Q: A glutamate in a loop, between helices bearing aspartates, marks this site on a glyoxalase from Eubacteriales. The binder is a 92-residue minibinder with three helices.

Target: MIMRYHHTELNAKDWKKLRDFYCDVFEGHVVPPERDLGGAWFEKASGMKGAHVVGCHVAFPGYEEGGPVLEIFQQETTVGEAGIFNYAGFGHLGILVDDVQATYDNLLAHGGSSDGQIVSHYYENKGQTLTLIYAKDPEGNIIEIMRWDDGRLPNAE

Starting binder: HRDLYRRFEEVLRRRRRRIRRSLRRMSPEERRAIAERFARSEPARLASALRSFERALRRYRASGDEEEVISEAASAYLRALGIPELLREALR

Co-folded model of the target and the binder:
């Protein structure tokens, strides 16, 4: 194997709050160790003077040990705003779930939000219905909560 | 032993405060709708919570990581019992 997807990083303002959120809502679990990275080697690697990150890796269900993780890092200088759907960048995480409404309800209880609503759409070429919502974690990072069902669901658009 | 239990209680207290704050920001109508859906999903939530608890125990036995077992146990408890309790509280 020459290449394999390892992780995506998320810039947090409060990494412990986001860690708890992803573990509580999406059944994530921390992959040790916690990170605390800085110094000359890290400044050279990042190209950022004074770069210093703290945080963790969170793995989600459905993969063997050593599978891909979400990297949740915080810097003292974390800046900017998340949650603008058409801004350039990595956009959003996608997470397949068994029950979109139940997951979204749990997300709301844990301080998440959404500007949209749950919809179902039938993909004729797949013979399947996608049920989804673009939700947000407590810091506004966008998460697509989604489920595929065979055939056309009654409420599909 | 008792230190682990006290740390678990502190984690739960902190996470419950966050959930209460989130629920208070909702309208009474939103809270009722969520509470009704949570009641209908109880068997699935209990099954999910048991899987999380079992996973946490397995990893603790393998690594001895107390922080991980506390975090996973707290998440399982909230899913199974904590959020339904907080929703009932918020509807009174």
């Amino acid at each position: 194997m020459i290449m394999r997807y390892h992780h995506t990083e998320l810039n947090a303002k409060d990494w412990k709050k986001l860690r708890d959120f992803y573990c509580d809502v999406f059944e994530g679990h921390v992959v040790p160790p916690e990170r605390d990275l800085g110094g000359a080697w890290f400044e050279k690697a990042s190209g950022m003077k004074g770069a210093h990150v703290v945080g963790c890796h969170v793995a989600f269900p459905g993969y063997e040990e050593g599978g891909p993780v979400l990297e949740i890092f915080q810097q003292e200088t974390t800046v900017g705003e998340a949650g603008i759907f058409n801004y350039a960048g990595f956009g959003h995480l996608g997470i397949l779930v068994d029950d979109v409404q139940a997951t979204y309800d749990n997300l709301l209880a844990h301080g998440g939000s959404s500007d949209g609503q749950i919809v179902s759409h039938y993909y004729e070429n797949k013979g399947q219905t996608l049920t989804l919502i673009y939700a947000k974690d407590p810091e506004g990072n966008i998460i697509e909560i989604m489920r595929w069902d065979d055939g056309r669901l009654p409420n599909a658009e | 032993h008792r230190d682990l239990y006290r740390r678990f209680e502190e984690v739960l207290r902190r996470r419950r405060r966050r959930i209460r704050r989130s629920l208070r920001r909702m309208s009474p109508e939103e809270r009722r709708a969520i509470a009704e859906r949570f009641a209908r999903s109880e068997p699935a939530r209990l099954a999910s919570a048991l899987r999380s608890f079992e996973r946490a125990l397995r990893r603790y036995r393998a690594s001895g990581d107390e922080e991980e077992v506390i975090s996973e146990a707290a998440s399982a408890y909230l899913r199974a019992l904590g959020i339904p309790e907080l929703l009932r509280e918020a509807l009174r």

How does it sit?

A: These structures and binding changes are a model's predictions, not observations. Binder helix 1 spans the target's Asp20, Asp24 and Ala109, helix 2 runs from Asp105 past that glutamate, Glu27, and helix 3 crosses Asp24. Each candidate carries mutations in the binder and is compared with the baseline, the best design so far.

Q: What does Ser71Leu do?

A: By the model, it makes binding more likely. The serine in helix 3 has no lasting contact, whereas leucine rests against target Arg19, plausibly using the hydrocarbon stretch of that side chain. Binder Glu67 gains a salt bridge to Arg19 but nears the like-charged target Glu34. Binder Glu68 reaches target Pro32, and Glu72 leaves target His29. This becomes the baseline.

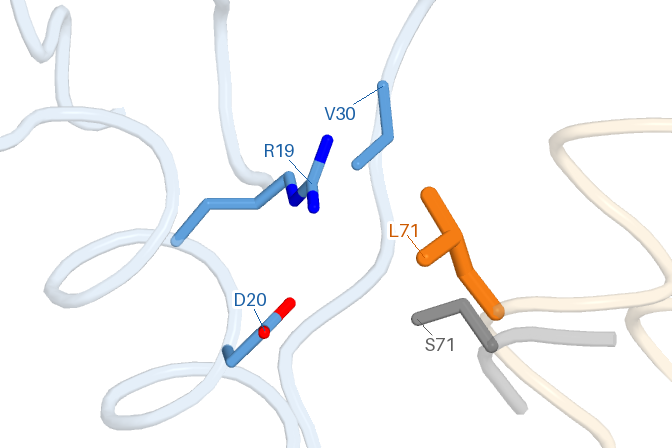
Ser71Leu near Arg19, Asp20 and Val30, with the old side chain gray, the new one orange and target residues blue. Throughout, dashed lines are the polar contacts of just the one model drawn; the text counts only contacts that most of the models share.

Q: And Arg37Ala?

A: The candidate is predicted to be far less likely to bind. From helix 2, arginine lies against target Gln101 and forms a salt bridge with Asp105. Alanine has neither the reach nor the charge, which may be why the model cannot place the binder with confidence.

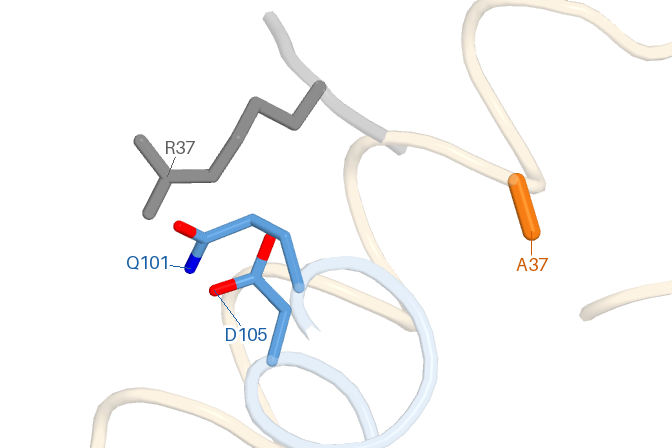
Arg37Ala, overlaid on the earlier pose, near target Gln101 and Asp105.

Q: What about Leu23Tyr?

A: The modelled likelihood of binding drops steeply. Leucine in helix 1 covers target Ala109, a small nonpolar surface. With tyrosine no reliable pose emerges, perhaps because its rigid ring and hydroxyl fit poorly there.

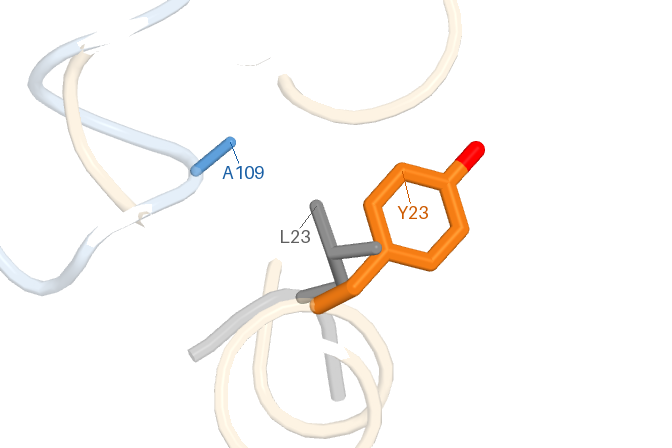
Leu23Tyr, overlaid on the earlier pose, beside target Ala109.

Q: How does Ile19Val+Ile34Leu fare?

A: It is more likely to bind, by the model. Ile19 in helix 1 presses against target Ala109 and His110, which valine only grazes. In helix 2, Leu34 keeps isoleucine's contact with target Asp105 but not Leu108. Binder Glu67 also loses its salt bridge. These thinner contacts do not explain the gain, and neither mutation can be credited alone. Both join the baseline.

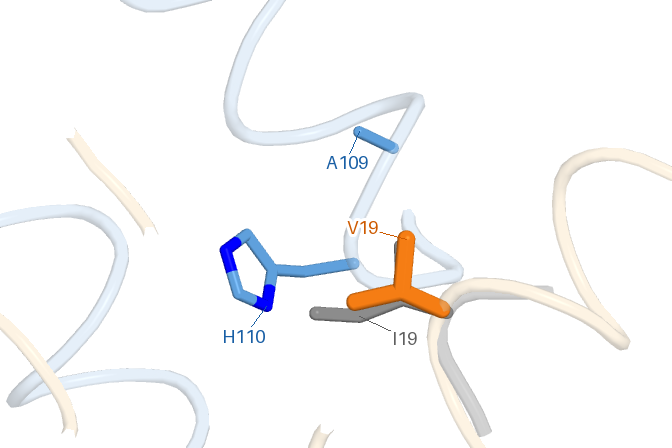
Ile19Val beside target Ala109 and His110.

Q: What happens with Leu34Trp?

A: Binding becomes much less likely in the prediction. Leucine lies against target Asp105, while tryptophan leaves the binder's placement uncertain. Its double ring probably needs more room than this spot offers.

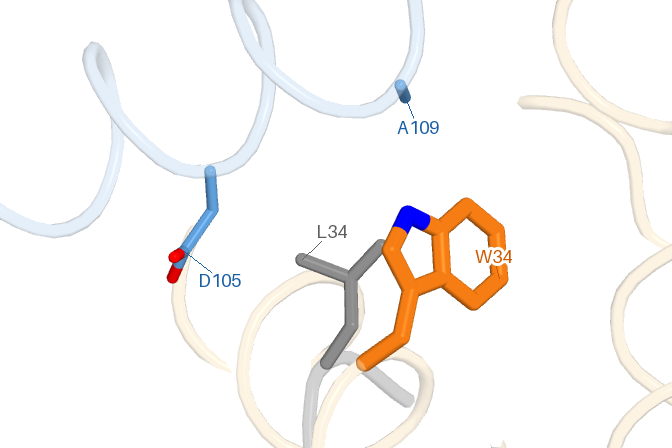
Leu34Trp, overlaid on the earlier pose, near target Asp105 and Ala109.

Q: And Arg55Glu?

A: The model rates it less likely to bind. This helix 2 arginine makes a salt bridge with target Glu27 and touches Pro61, but glutamate keeps no stable contact. Reversing the charge presumably turns attraction to Glu27 into repulsion.

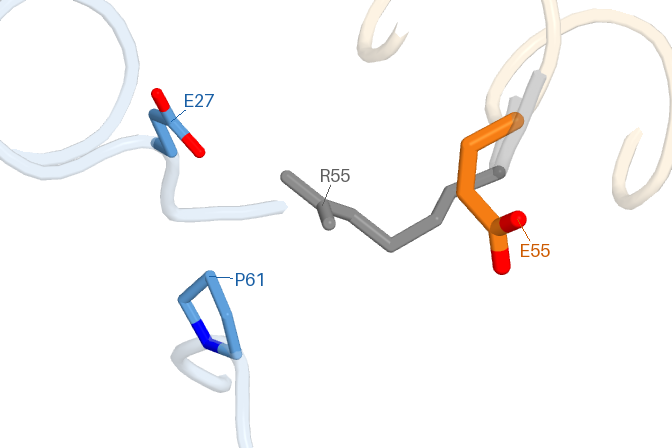
Arg55Glu near target Glu27 and Pro61.

Q: What comes of Val19Leu+Ser22Ala?

A: The pair is far less likely to bind, by the model. In the baseline's helix 1, Val19 skims target Ala109 and His110, and Ser22 hydrogen-bonds to the backbone of Gly111. The candidate has no dependable pose. Leucine's different branching or the missing hydroxyl could be responsible.

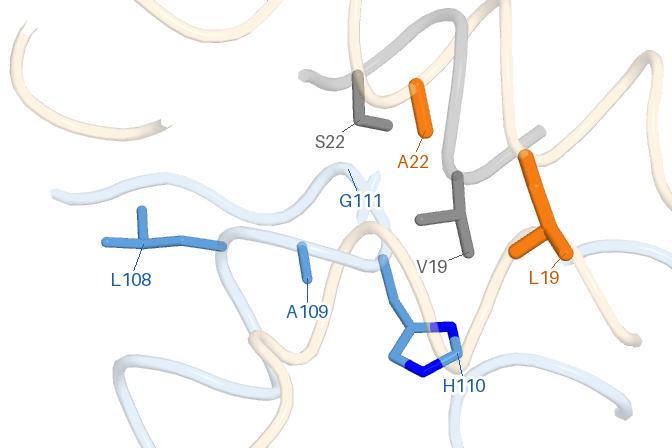
Val19Leu+Ser22Ala, overlaid on the earlier pose, near target Leu108, Ala109, His110 and Gly111.

Q: How about Leu23Gln?

A: Predicted binding is much less likely. Leucine's contact with target Ala109 gives way to an unresolved pose. Glutamine is similar in size but polar, so together with tyrosine it suggests that this position needs a compact, nonpolar side chain.

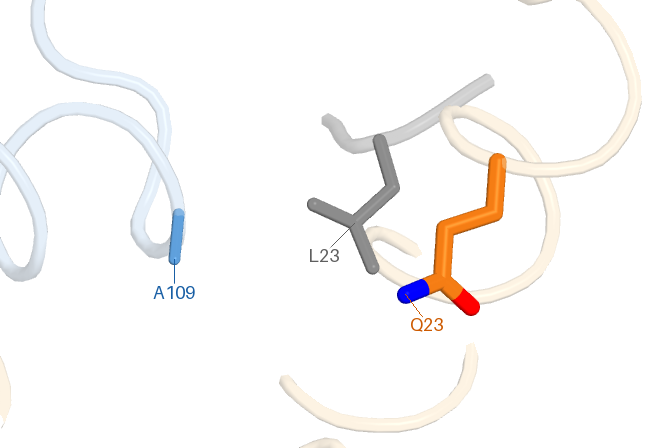
Leu23Gln, overlaid on the earlier pose, beside target Ala109.

Q: And Ser22Ala+Ser48Arg?

A: The model finds it about as likely to bind as the baseline. Ala22 gives up the hydrogen bond to target Gly111 and only brushes Leu108 through Gly111. In helix 2, Arg48 replaces serine's hydrogen bond to target Glu27 with salt bridges to Glu27 and Asp98. Meanwhile binder Arg51, Phe38 and Ile83 lose target Glu27, Asn106 and His110, respectively. Gains and losses may cancel. Alanine is tolerated here, which casts suspicion on Leu19 in the earlier pair without proving it responsible. The baseline stays.

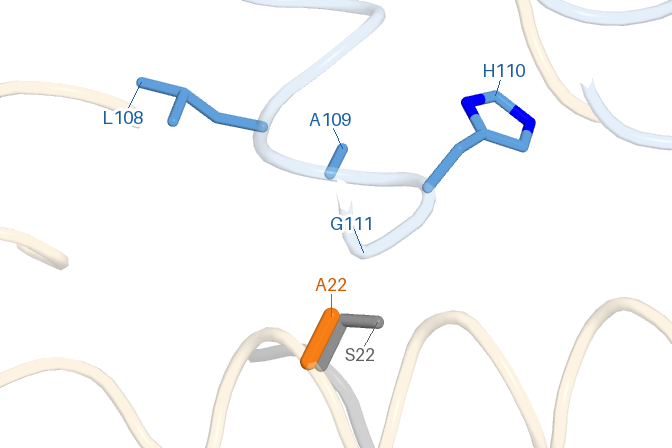
Ser22Ala near target Leu108, Ala109, His110 and Gly111.

Q: What does Arg15Glu+Arg59Lys do?

A: It leaves the design far less likely to bind, by the model. Arg15 in helix 1 forms salt bridges with target Asp20 and Asp24, and glutamate puts a negative charge beside both. Lys59 in helix 2 touches target His29 just as arginine does. Repulsion at position 15 is the likelier cause, though it is not tested alone.

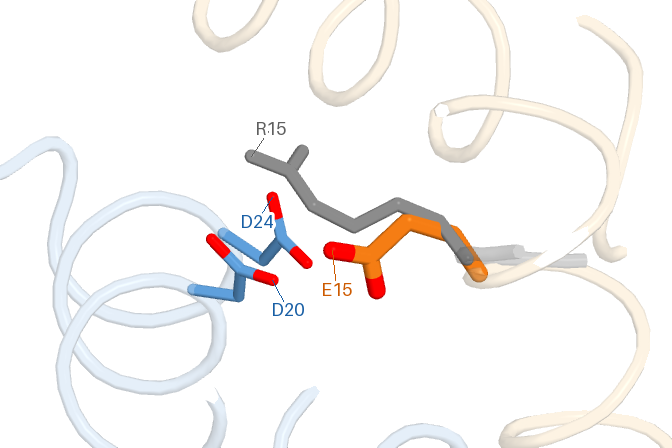
Arg15Glu beside target Asp20 and Asp24.

Q: What about Glu68Val+Ile83Val?

A: The predicted likelihood of binding rises. Both sit in helix 3. Glu68 only grazes target Val30 in the baseline, while valine settles against Pro32, whose ring suits a nonpolar partner. Val83 retains isoleucine's contact with target His110 but not Ala109, and binder Arg55 gains a hydrogen bond to the backbone of target Glu27. Either mutation could be contributing, and both are carried forward.

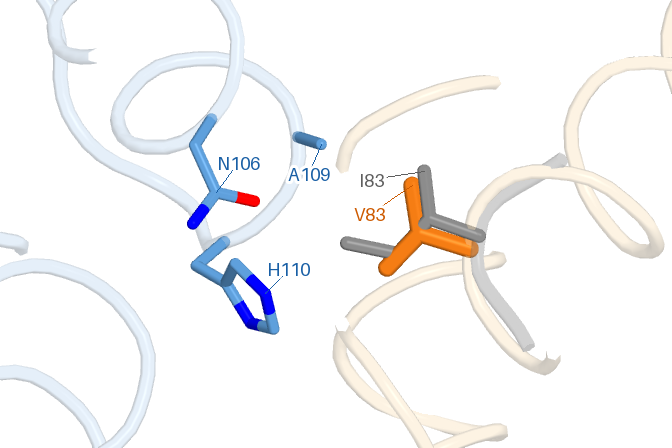
Ile83Val near target Asn106, Ala109 and His110.

Q: And Arg79His?

A: By the model, binding is far less likely. Arginine reaches from helix 3 to hydrogen-bond with the backbone of target Cys23 and Asp24. The shorter, mostly neutral histidine bonds to target Asn106 instead, and binder Arg51 and Arg55 lose their salt bridge and hydrogen bond to Glu27. Arg79 seems to steady that whole region.

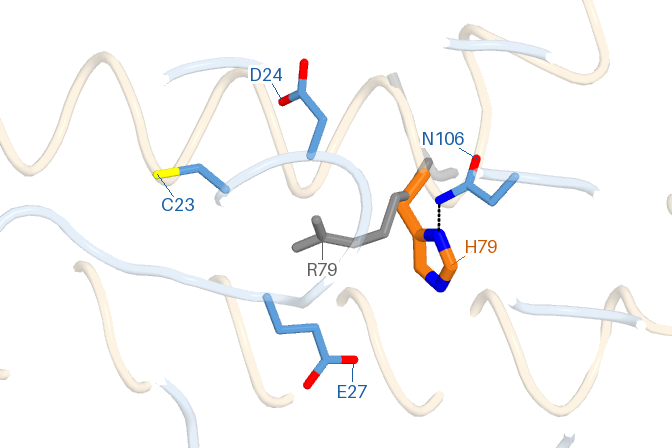
Arg79His among target Cys23, Asp24, Glu27 and Asn106.

Q: What happens with Pro84Ala?

A: The modelled chance of binding is essentially unchanged. Neither residue at this helix 3 position holds a contact with the target, which probably explains the indifference. Binder Arg79 gains contact with target Glu27, while Arg55 loses its backbone bond there. The baseline keeps proline.

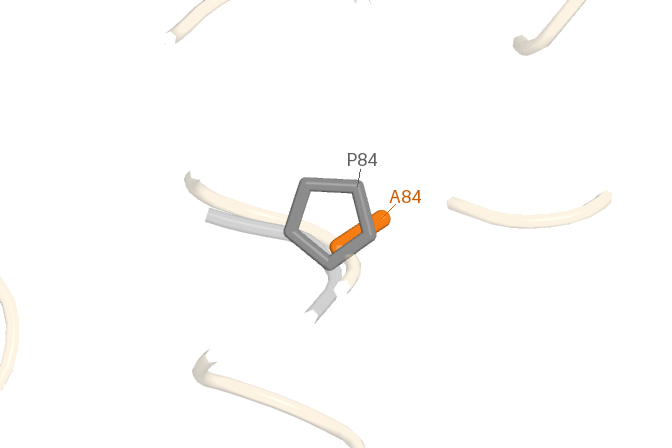
Pro84Ala, with no target residue close enough to be drawn.

Q: How does Ser75Thr+Arg79His fare?

A: It is predicted to be much less likely to bind. Thr75 in helix 3 preserves serine's hydrogen bond and contact with target Asp24. His79 again trades the target's Cys23 and Asp24 backbone for Asn106, and the same links to Glu27 disappear. Arg79His alone produces a large drop, so it appears sufficient to explain this one.

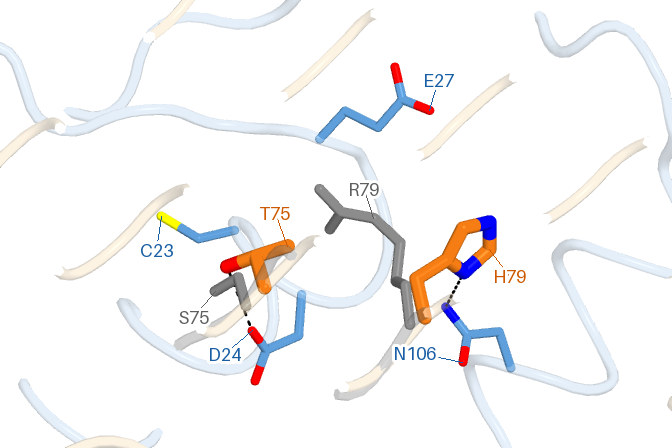
Ser75Thr+Arg79His near target Cys23, Asp24, Glu27 and Asn106.

Q: And Ser52Leu?

A: The model makes this candidate more likely to bind. Serine in helix 2 has no persistent partner, but leucine leans on target Glu27, plausibly along its carbon chain. Binder Arg79 gains a salt bridge to Glu27 and exchanges its backbone bond to target Cys23 for one to Val25. Binder Arg55 bonds to the backbone of target Gly28. Leucine may help organize these polar contacts, and it enters the baseline.

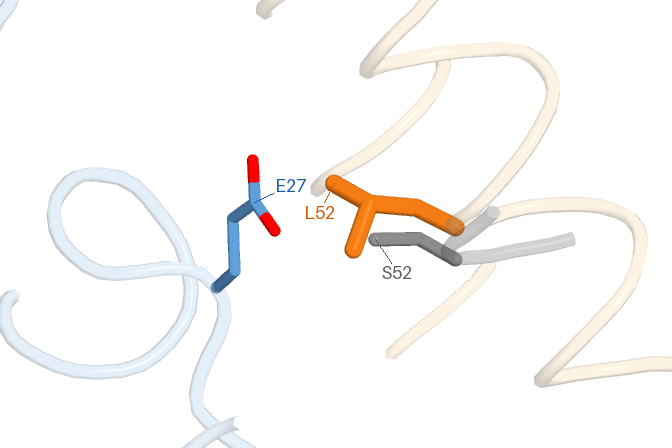
Ser52Leu beside target Glu27.

Q: What about Leu34Tyr?

A: Binding is far less likely, by the model. Leucine sits against target Asp105, and tyrosine yields no trustworthy placement. As with tryptophan, an aromatic ring seems too bulky where isoleucine and leucine both fit.

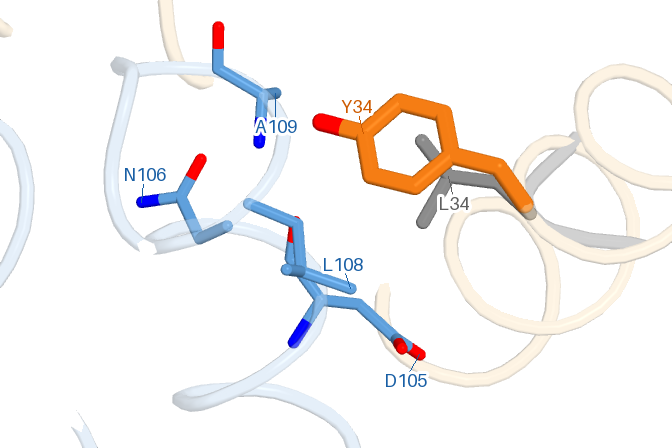
Leu34Tyr, overlaid on the earlier pose, near target Asp105, Asn106, Leu108 and Ala109.

Q: What comes of Arg18His+Ser48Asn?

A: The predicted likelihood of binding falls sharply. Arg18 in helix 1 lies along target Lys17 and forms a salt bridge with Asp20, while Ser48 hydrogen-bonds to Glu27. With both replaced, the pose is uncertain. Losing the charge at 18 is a plausible cause, but asparagine's part cannot be separated.

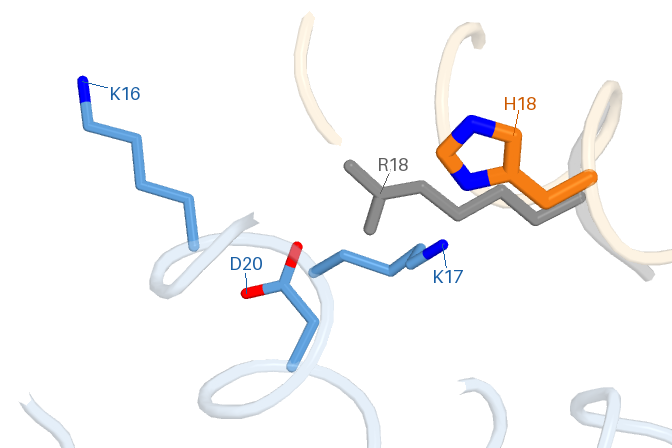
Arg18His, overlaid on the earlier pose, near target Lys16, Lys17 and Asp20.

Q: And Arg18Trp+Val19Tyr?

A: This candidate is far less likely to bind, by the model, which settles on no clear pose. Tryptophan cannot reproduce the salt bridge to target Asp20, and tyrosine may crowd target His110, where valine rests. Either could account for the drop.

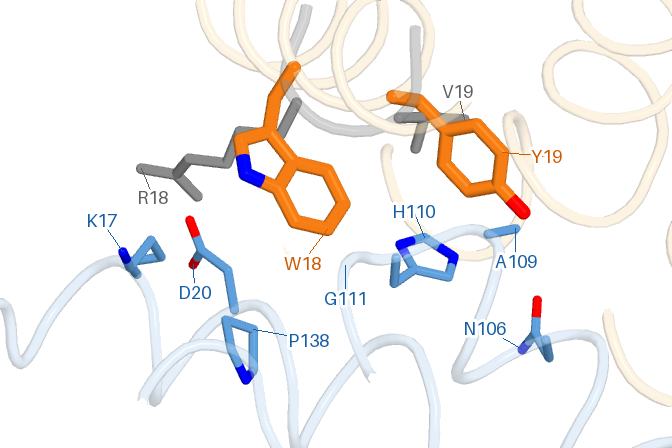
Arg18Trp+Val19Tyr, overlaid on the earlier pose, near target Lys17, Asp20, Asn106, Ala109, His110, Gly111 and Pro138.

Q: Which design is best overall?

A: The one carrying Ile19Val+Ile34Leu+Ser52Leu+Glu68Val+Ser71Leu+Ile83Val. By the model, it is far more likely to bind than the starting design, and its interface is predicted with confidence.

Final binder: HRDLYRRFEEVLRRRRRRVRRSLRRMSPEERRALAERFARSEPARLASALRLFERALRRYRASGDEEVVILEAASAYLRALGVPELLREALR

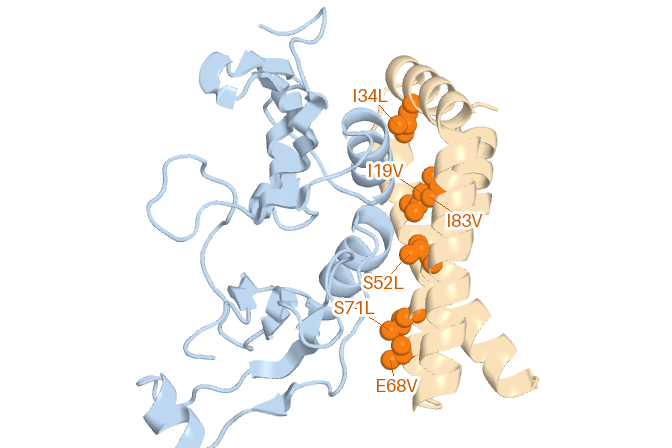
The final complex, with the target pale blue, the binder pale orange and side chains that differ from the start as orange spheres.

Q: What does this target want from a binder?

A: The predictions favor arginines facing its acidic residues: binder Arg15 and Arg18 at Asp20, with Arg15 also at Asp24, Arg37 at Asp105, and Arg51, Arg55 and Arg79 around Glu27 and the nearby backbone. Single mutations support 37, 55 and 79, while the evidence for 15 and 18 comes from pairs, and for 51 from contacts alone.

They also favor compact aliphatic side chains at binder positions 19, 23 and 34, along the target helix bearing Asp105, Ala109 and His110. Leucines at 52 and 71 add contact with target Glu27 and Arg19 where serines make none, and Val68 may help at Pro32.

The changes to avoid are acidic residues facing the target's carboxylates, short replacements for Arg37 or Arg79, aromatic rings at 23 or 34, and a polar side chain over target Ala109.